Side-chain substitutions in a minibinder against a DUF2147 protein

The target is a bacterial DUF2147 domain-containing protein.

Target sequence: MNRAISAAFLLVSSACVAETGFVEEALIGHYILVGKAVDSDHTYVGKVEVFATDGGLAVTRTINGTAAEGTAAVETALNGDAEVLRIRFAEAGVPFEETCLFRADLDNHARISCYLYRPGVRTENPGLEVFFHDRTAE

Starting binder sequence: MTEMEKDGDKIYDKLMKNDGEVSDEELKKSFDKLAKKYGEENAIKVFLKIIEKLFKDKKFDPEINR

The predicted pose of the binder on its target:
């Protein structure tokens, strides 16, 4: 009796869909970035694209013509009481991490607001970034 | 408290009034209004203070909630 077979197949189910969920899909898009650097009053404007890959969400940041790539993932914070978007990237070899709040649904694309900091380093004045969804770039 | 800071607090309250159900267009209009009144650099600073307030109100500490 070869009935065990197919059961296995479940496999099916997982691969394609588990890569991005509905929340993650609402985060996908193009954004205008405004920001303040870590430990500085320096402000800047740029662009962020959030997009899907096989491994989850990725980001491309472009500030003053210089691009940096990173990853993004929905994670929990506040002992599981909140969902955050965690973004990780490097600029000029320096690693950065962001903890971002967002409001995602199918009718309104997410608006993203972040603390920016260096992982593993105590930060007295974290950077701050906000991403405004730019529908004209889509 | 400056007039600029008071205008920022009003934008924060508007954002939070309906659980963040403010369209991207409305948010951009709020930014553009600040930029016309105070200049773009100051409008950026106001919006960044709104974000800082949001994190504090949700009790996010960047040293703890990493």
């Amino acid at each position: 009796m070869n009935r065990a077979i197919s059961a296995a197949f479940l496999l099916v189910s997982s691969a394609c869909v588990a890569e991005t969920g509905f929340v993650e899909e609402a985060l996908i898009g193009h954004y205008i970035l405004v920001g303040k650097a870590v430990d500085s009053d320096h402000t800047y404007v740029g662009k962020v694209e959030v997009f899907a890959t096989d491994g989850g969400l990725a980001v491309t940041r472009t500030i003053n013509g210089t691009a940096a790539e990173g990853t993004a993932a929905v994670e929990t914070a506040l002992n599981g009481d909140a969902e955050v978007l965690r973004i990780r990237f490097a600029e000029a070899g320096v690693p950065f991490e962001e903890t971002c709040l967002f409001r995602a649904d199918l009718d309104n694309h997410a608006r993203i607001s972040c603390y920016l900091y260096r992982p593993g380093v105590r930060t007295e004045n974290p950077g701050l970034e906000v991403f405004f969804h730019d529908r004209t770039a889509e | 408290m400056t007039e600029m800071e008071k205008d920022g607090d009003k934008i924060y309250d508007k954002l939070m009034k309906n659980d963040g159900e403010v369209s991207d267009e409305e948010l951009k209009k709020s930014f553009d209004k600040l930029a016309k009144k105070y200049g773009e650099e100051n409008a950026i600073k106001v919006f960044l203070k709104i974000i800082e307030k949001l994190f504090k109100d949700k009790k996010f500490d960047p040293e703890i909630n990493r």

All structures and binding effects described here are computed predictions, and none has been measured.

The first mutant of the binder is E21Q+N65V. E21 grazes target N108, while N65, in a loop, rests on target L78 and makes a backbone hydrogen bond with target R86. The predicted effect is positive, and this becomes the parent sequence, on which further substitutions are built and judged. V65 keeps both contacts and adds target T99, suggesting that a nonpolar side chain suits this patch, though Q21 may contribute.

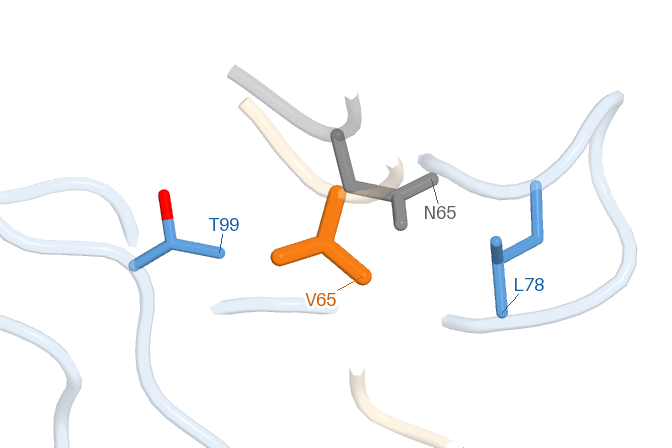
N65V beside target L78 and T99, with the old side chain gray, the new one orange and target residues blue. These views use one predicted model apiece and draw its polar contacts as dashes; the text counts only contacts that most of the models share.

In F31Y+K45L, F31 of helix 2 starts without a steady contact, and K45 of helix 3 only brushes target D41 and T43. The mutant is predicted to bind more weakly and is set aside. Y31 reaches target V34 and L45 meets target T43, but binder L48 loses V34. These contacts do not clearly explain the decline.

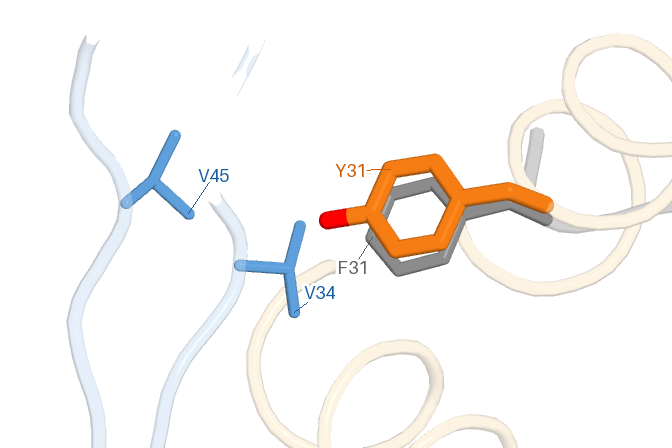
F31Y with target V34 and V45.

F55Y+E63R alters a helix 3 ring lying against target L101, S113, C114, Y115 and L128, and a loop glutamate grazing target T123. It is predicted to diminish binding greatly, and the parent sequence stays. No reliable bound arrangement emerges, so a poor fit for the added hydroxyl is only a conjecture.

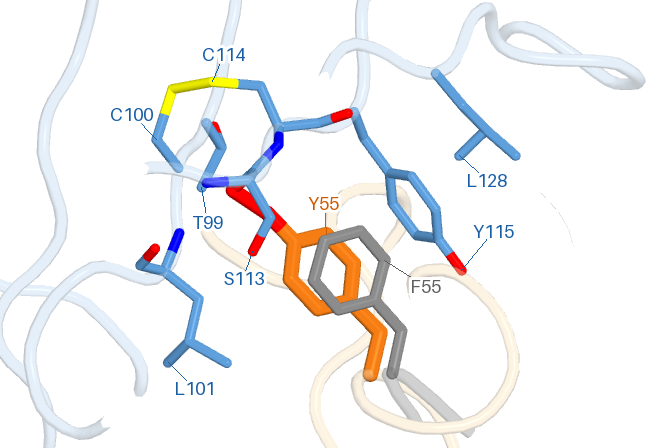
F55Y among target L101, S113, C114, Y115 and L128.

G20E+E52D replaces a helix 1 glycine whose backbone bonds to target R111 and a helix 3 glutamate resting on target L128. The pair is predicted to boost binding and is kept. The shorter D52 retains L128 and hydrogen-bonds to target Y115. E20 makes little contact, but its neighbor D19 gains salt bridges to target R103 and R111. Either set of polar interactions could explain the gain.

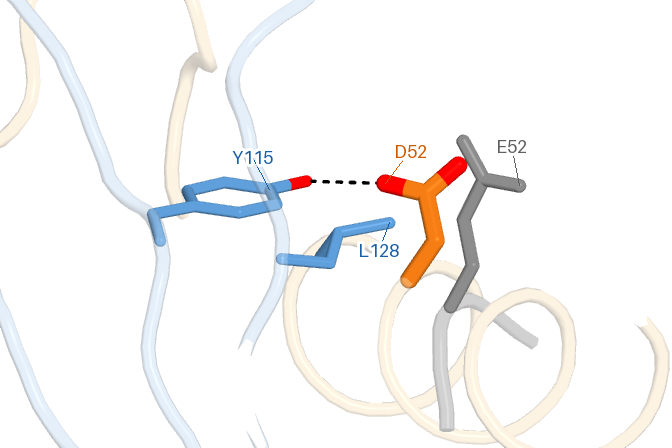
E52D with target Y115 and L128.

F31L+F60I exchanges two rings for aliphatic side chains. F31 now touches target F132, and loop residue F60 spans target A77, L78, V84, T99 and L101. The predicted effect is negative, so neither is kept. L31 still meets F132, whereas I60 holds only L78 and L101, probably covering the patch less well than a flat ring.

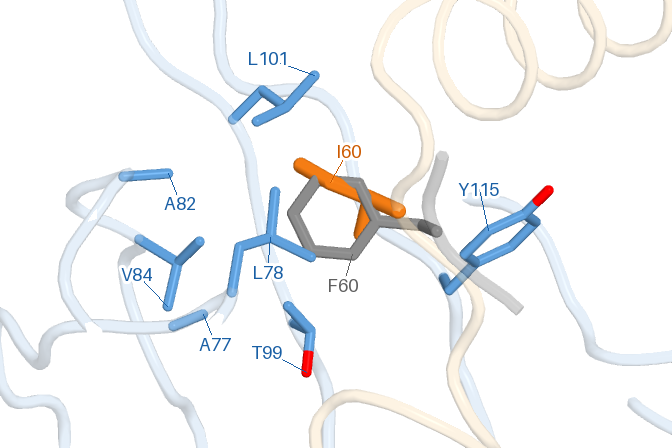
F60I with target A77, L78, V84, T99 and L101.

E20G+F55L restores glycine where E20 skims target R103, and shrinks the side chain lying on target T99, L101, S113, C114 and Y115. This mutant is predicted to bind far more weakly and is dropped. L55 loses T99 and C114, and binder D19 loses both salt bridges, so the cost may arise at both sites.

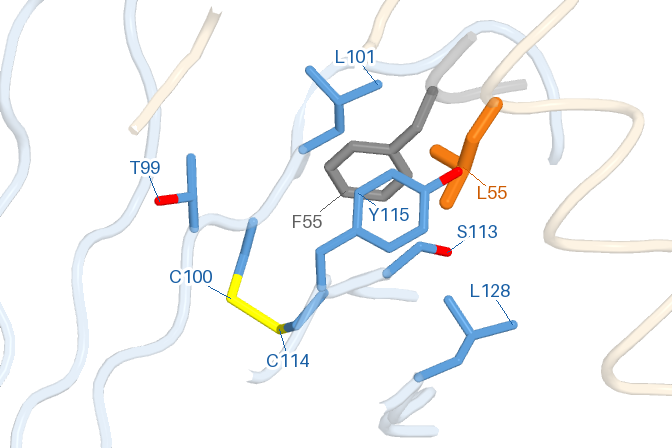
F55L with target T99, L101, S113, C114 and Y115.

Q21K alone changes a helix 1 residue with no steady target contact. Tighter binding is predicted, and K21 joins the parent sequence. The lysine only grazes target L106, but binder S23 now meets target D107 and binder E25 forms a backbone hydrogen bond with it. The benefit seems indirect, and comes despite binder D24 nearing that same acidic residue.

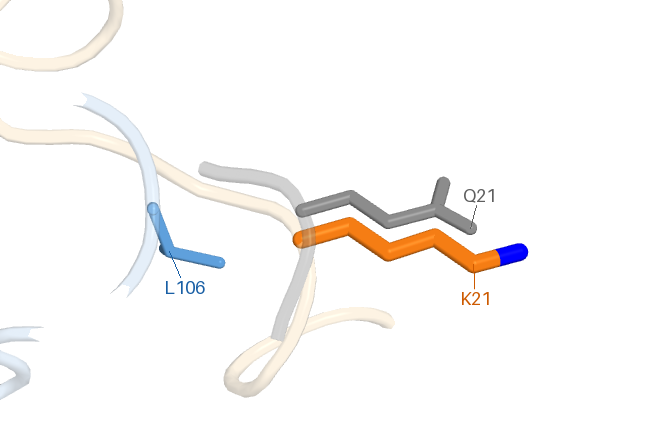
Q21K beside target L106.

K58I puts a nonpolar side chain in helix 3 where lysine leans on target L101. Predicted binding is essentially unchanged, and K58 stays. I58 hardly reaches L101, which suggests that its greater hydrophobicity goes unused.

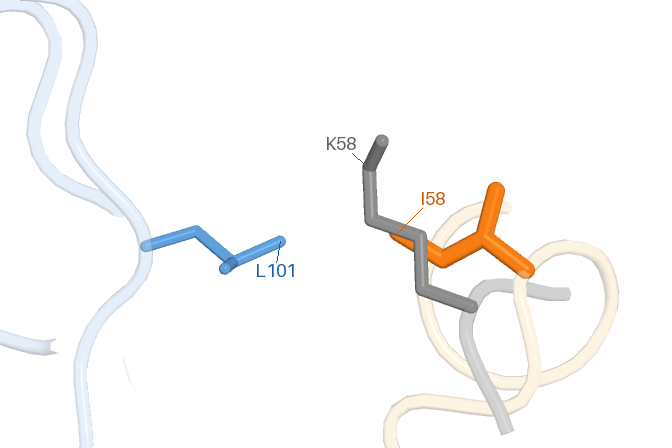
K58I beside target L101.

D19E+F47I+F55L+E63K involves salt bridges from D19 to target R111 and from E63 to target R122, the helix 3 contact of F47 with target F132, and the seat of F55 around target C114. The predicted effect is negative, and the mutant is discarded. E19 pairs with target R103 instead, K63 forms no bridge, and both I47 and L55 make less contact than the rings did. Reduced packing is one plausible cause among several.

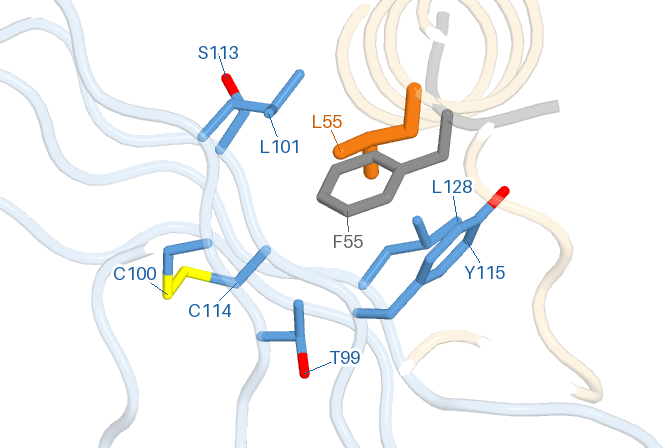
F55L amid target T99, L101, S113, C114 and Y115.

D13E+I64K changes a helix 1 residue and a loop residue, neither in steady contact with the target. The mutant is predicted to bind more tightly and becomes the parent sequence. E13 remains off the interface and K64 just brushes target L78. Elsewhere, binder F31, E40 and K45 gain contacts with target V34, V45 and T43, respectively, but how the substitutions bring this about is unclear.

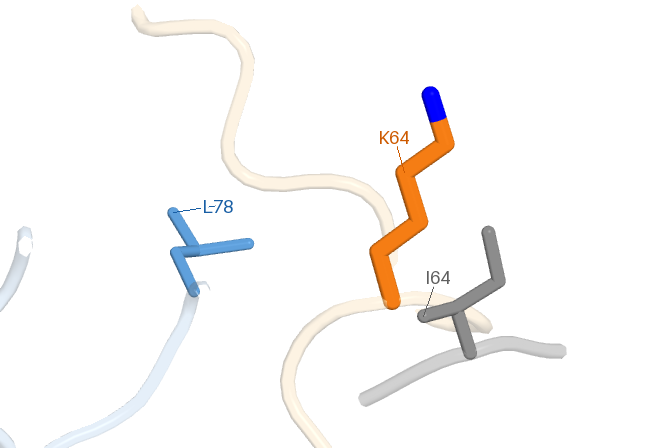
I64K beside target L78.

In F47L+L48D+K58F+P62L, the original F47 lies on target V130 and F132, and L48 on target G35, K36 and L128 through V130. K58 grazes target L101, and loop residue P62 rests on target Y115 and P126. The set is predicted to diminish binding and is not kept. The binder shifts: D48 pairs with target K36, L47 moves to target T43, and F58 and L62 both meet Y115. These contacts apparently fail to repay the lost nonpolar packing and the lost bonds from binder D19 to target R111.

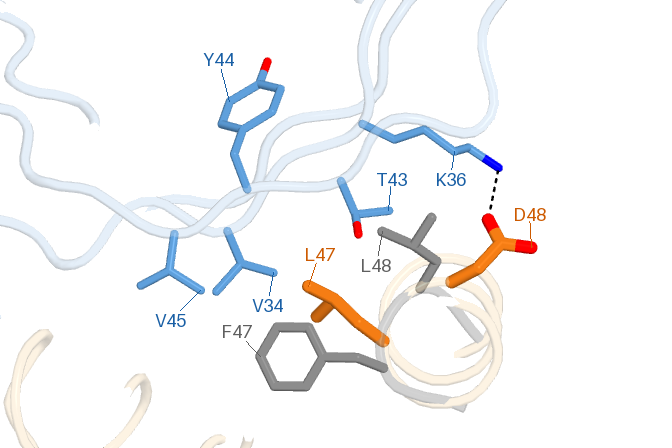
L48D and F47L near target V34, K36 and T43, with the old binder overlaid on the new pose.

E25Y+E63Q removes two negative charges. E25, in helix 2, lies against target R135 and near target D107, while E63 skims target R122. Predicted binding is weaker, leaving the parent sequence in place. Y25 keeps R135 and Q63 bonds to the backbone of target T123. The cost may lie elsewhere, as binder E20 loses a backbone hydrogen bond with target R103.

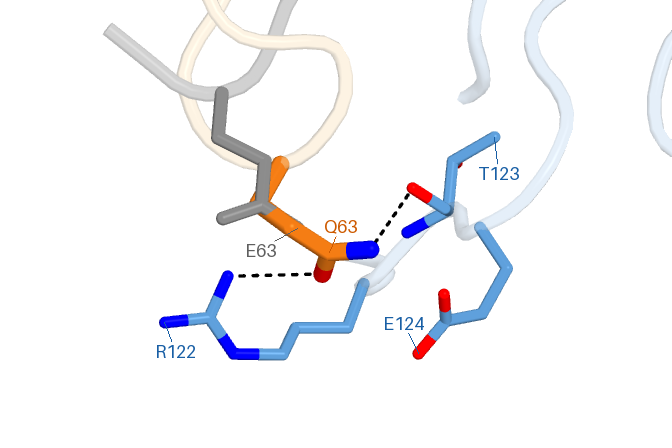
E63Q with target R122, T123 and E124.

L48Y+P62K enlarges the leucine lying between target K36 and V130 and replaces the proline on target Y115 and P126. The predicted effect is negative, and both are dropped. Y48 and K62 hydrogen-bond to the target backbone at P126 and E124, respectively, but Y48 gives up target G35, E129 and V130, and K62 leaves Y115. Close nonpolar fit seems worth more than these bonds.

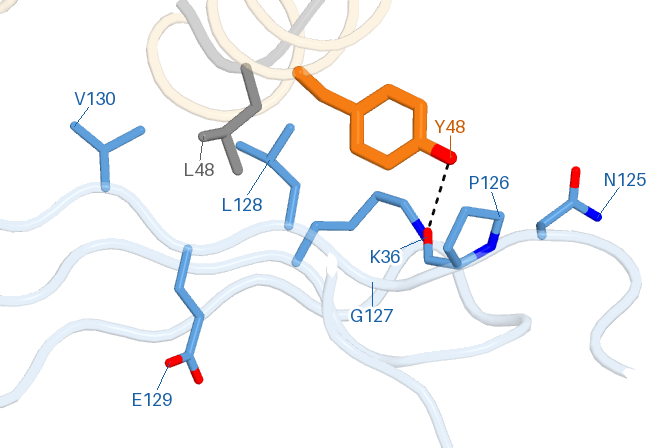
L48Y with target K36, P126, L128, E129 and V130.

In E25Q+K28Q+F60L+K64G, helix 2 residues E25 and K28 start on target R135 and F132, respectively. F60 covers target V84, T99, L101 and Y115, and K64 grazes target L78. The mutant is predicted to bind much more weakly and is set aside. Q28 adds a bond to the backbone of target H133, but L60 reaches only L78 and L101. Losing the ring may be costly, and glycine may also loosen the loop.

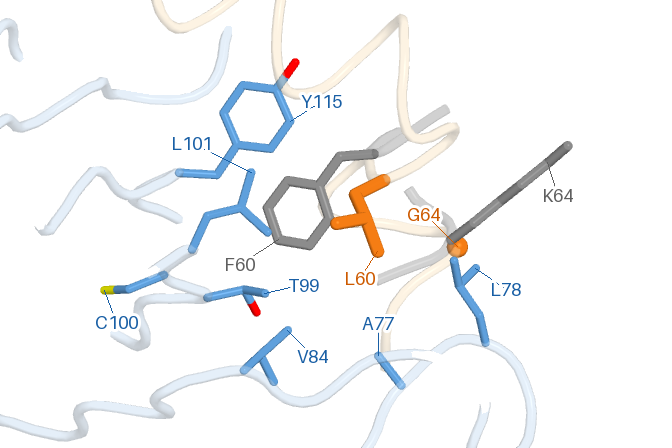
F60L and K64G with target L78, V84, T99, L101 and Y115.

K28R+F31S changes two side chains that meet target F132, with F31 also touching target V34. The predicted effect is strongly negative, and the parent sequence stands. R28 trades its packing for a bond to the backbone of target H133, and the small S31 has no steady contact. This probably leaves a hydrophobic patch poorly covered.

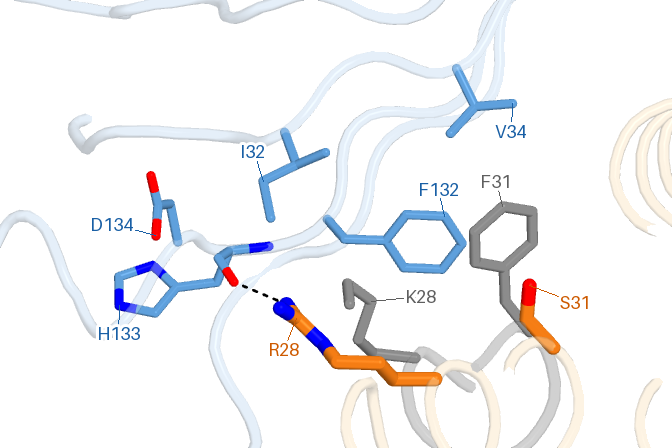
K28R and F31S with target V34, F132 and H133.

L48M substitutes an unbranched chain for the leucine on target G35, K36 and L128 through V130. The predicted effect is neutral, so leucine remains. M48 touches target V34, L128 and E129, suggesting that a flexible nonpolar residue of similar size can find equivalent packing.

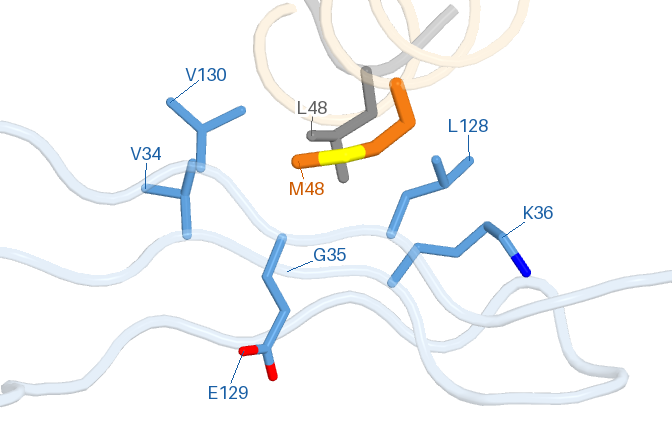
L48M with target V34, G35, K36, L128, E129 and V130.

In D24W+F60M, the helix 2 aspartate begins with a salt bridge to target R135 and a bond to the backbone of target H133, while F60 lies on target V84, T99, L101 and Y115. The pair is predicted to diminish binding sharply and is discarded. W24 spreads over target H109, R111, H133 and R135 without either polar interaction, and M60 reaches only target L78 and L101. Either loss could matter.

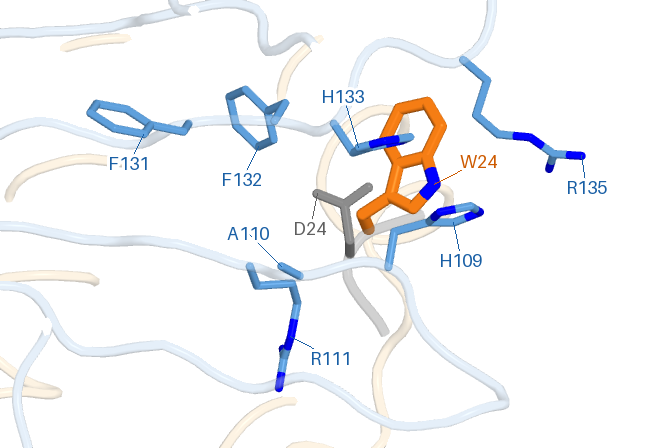
D24W with target H109, R111, H133 and R135.

D9N+F31Y+A35V+D61Y changes two helical residues without steady contacts, D9 and A35, along with F31 on target V34 and F132 and loop residue D61, which grazes target Y115. The mutant is predicted to bind more tightly and becomes the parent sequence. The new residues have the same contacts as the old, but binder F60 gains a backbone hydrogen bond with Y115, perhaps through adjustment of the loop. Since F31Y also appears in a mutant with weaker predicted binding, the accompanying substitutions or the changed background probably matter.

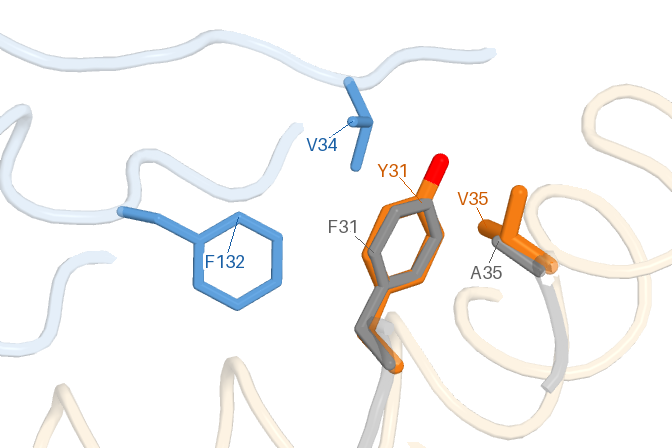
F31Y and A35V with target V34 and F132.

E20L+K28T replaces a glutamate skimming target R103 and a lysine lying along target F132. Far weaker binding is predicted, and neither is kept. The L20 backbone bonds to target R103 and R111, but binder D19 loses its hold on R111, T28 scarcely reaches F132, and binder D24 loses its bond to target H133. These losses likely outweigh the new bonds.

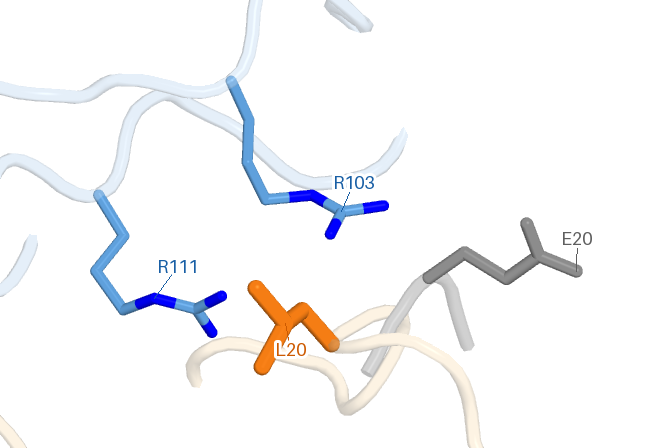
E20L near target R103 and R111, with the old binder overlaid on the new pose.

The best design overall carries D9N+D13E+G20E+E21K+F31Y+A35V+E52D+D61Y+I64K+N65V. It is predicted to bind far more tightly than the starting binder, and its interface is modelled with confidence.

Final binder sequence: MTEMEKDGNKIYEKLMKNDEKVSDEELKKSYDKLVKKYGEENAIKVFLKIIDKLFKDKKFYPEKVR

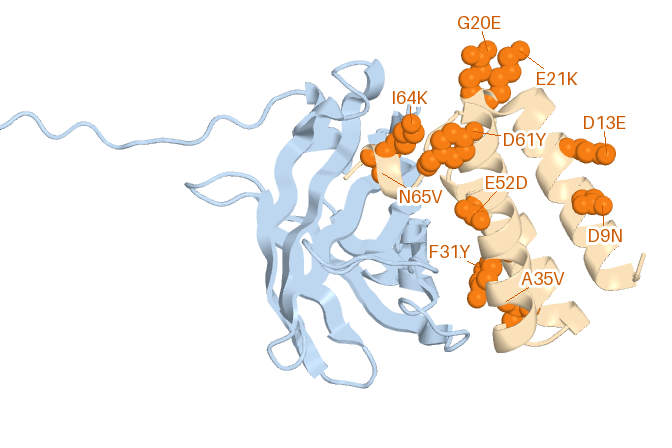
The whole final complex, with the target pale blue, the binder pale orange and side chains that differ from the start as orange spheres.

The predictions favor a binder that covers the target's strands with well-fitted nonpolar side chains. Phenylalanine is preferred at binder position 55, over target L101 and S113 through Y115, and at position 60, over target V84, T99 and L101. Every mutant replacing either ring is predicted to bind more weakly, although each carries other substitutions too. Position 48 suits leucine or methionine against target L128. Around target V34 and F132, the favored binder residues are F47, an aromatic ring at 31 and the long chain of K28, while P62 and V65 provide packing in the loop.

The favored polar contacts come from short acidic side chains: binder D19 with target R103 and R111, binder D24 with the backbone of target H133, and binder D52 with target Y115. The predictions argue against shrinking the interface rings, placing a charged or bulky residue at 48, and accepting a new hydrogen bond or salt bridge at the price of established packing.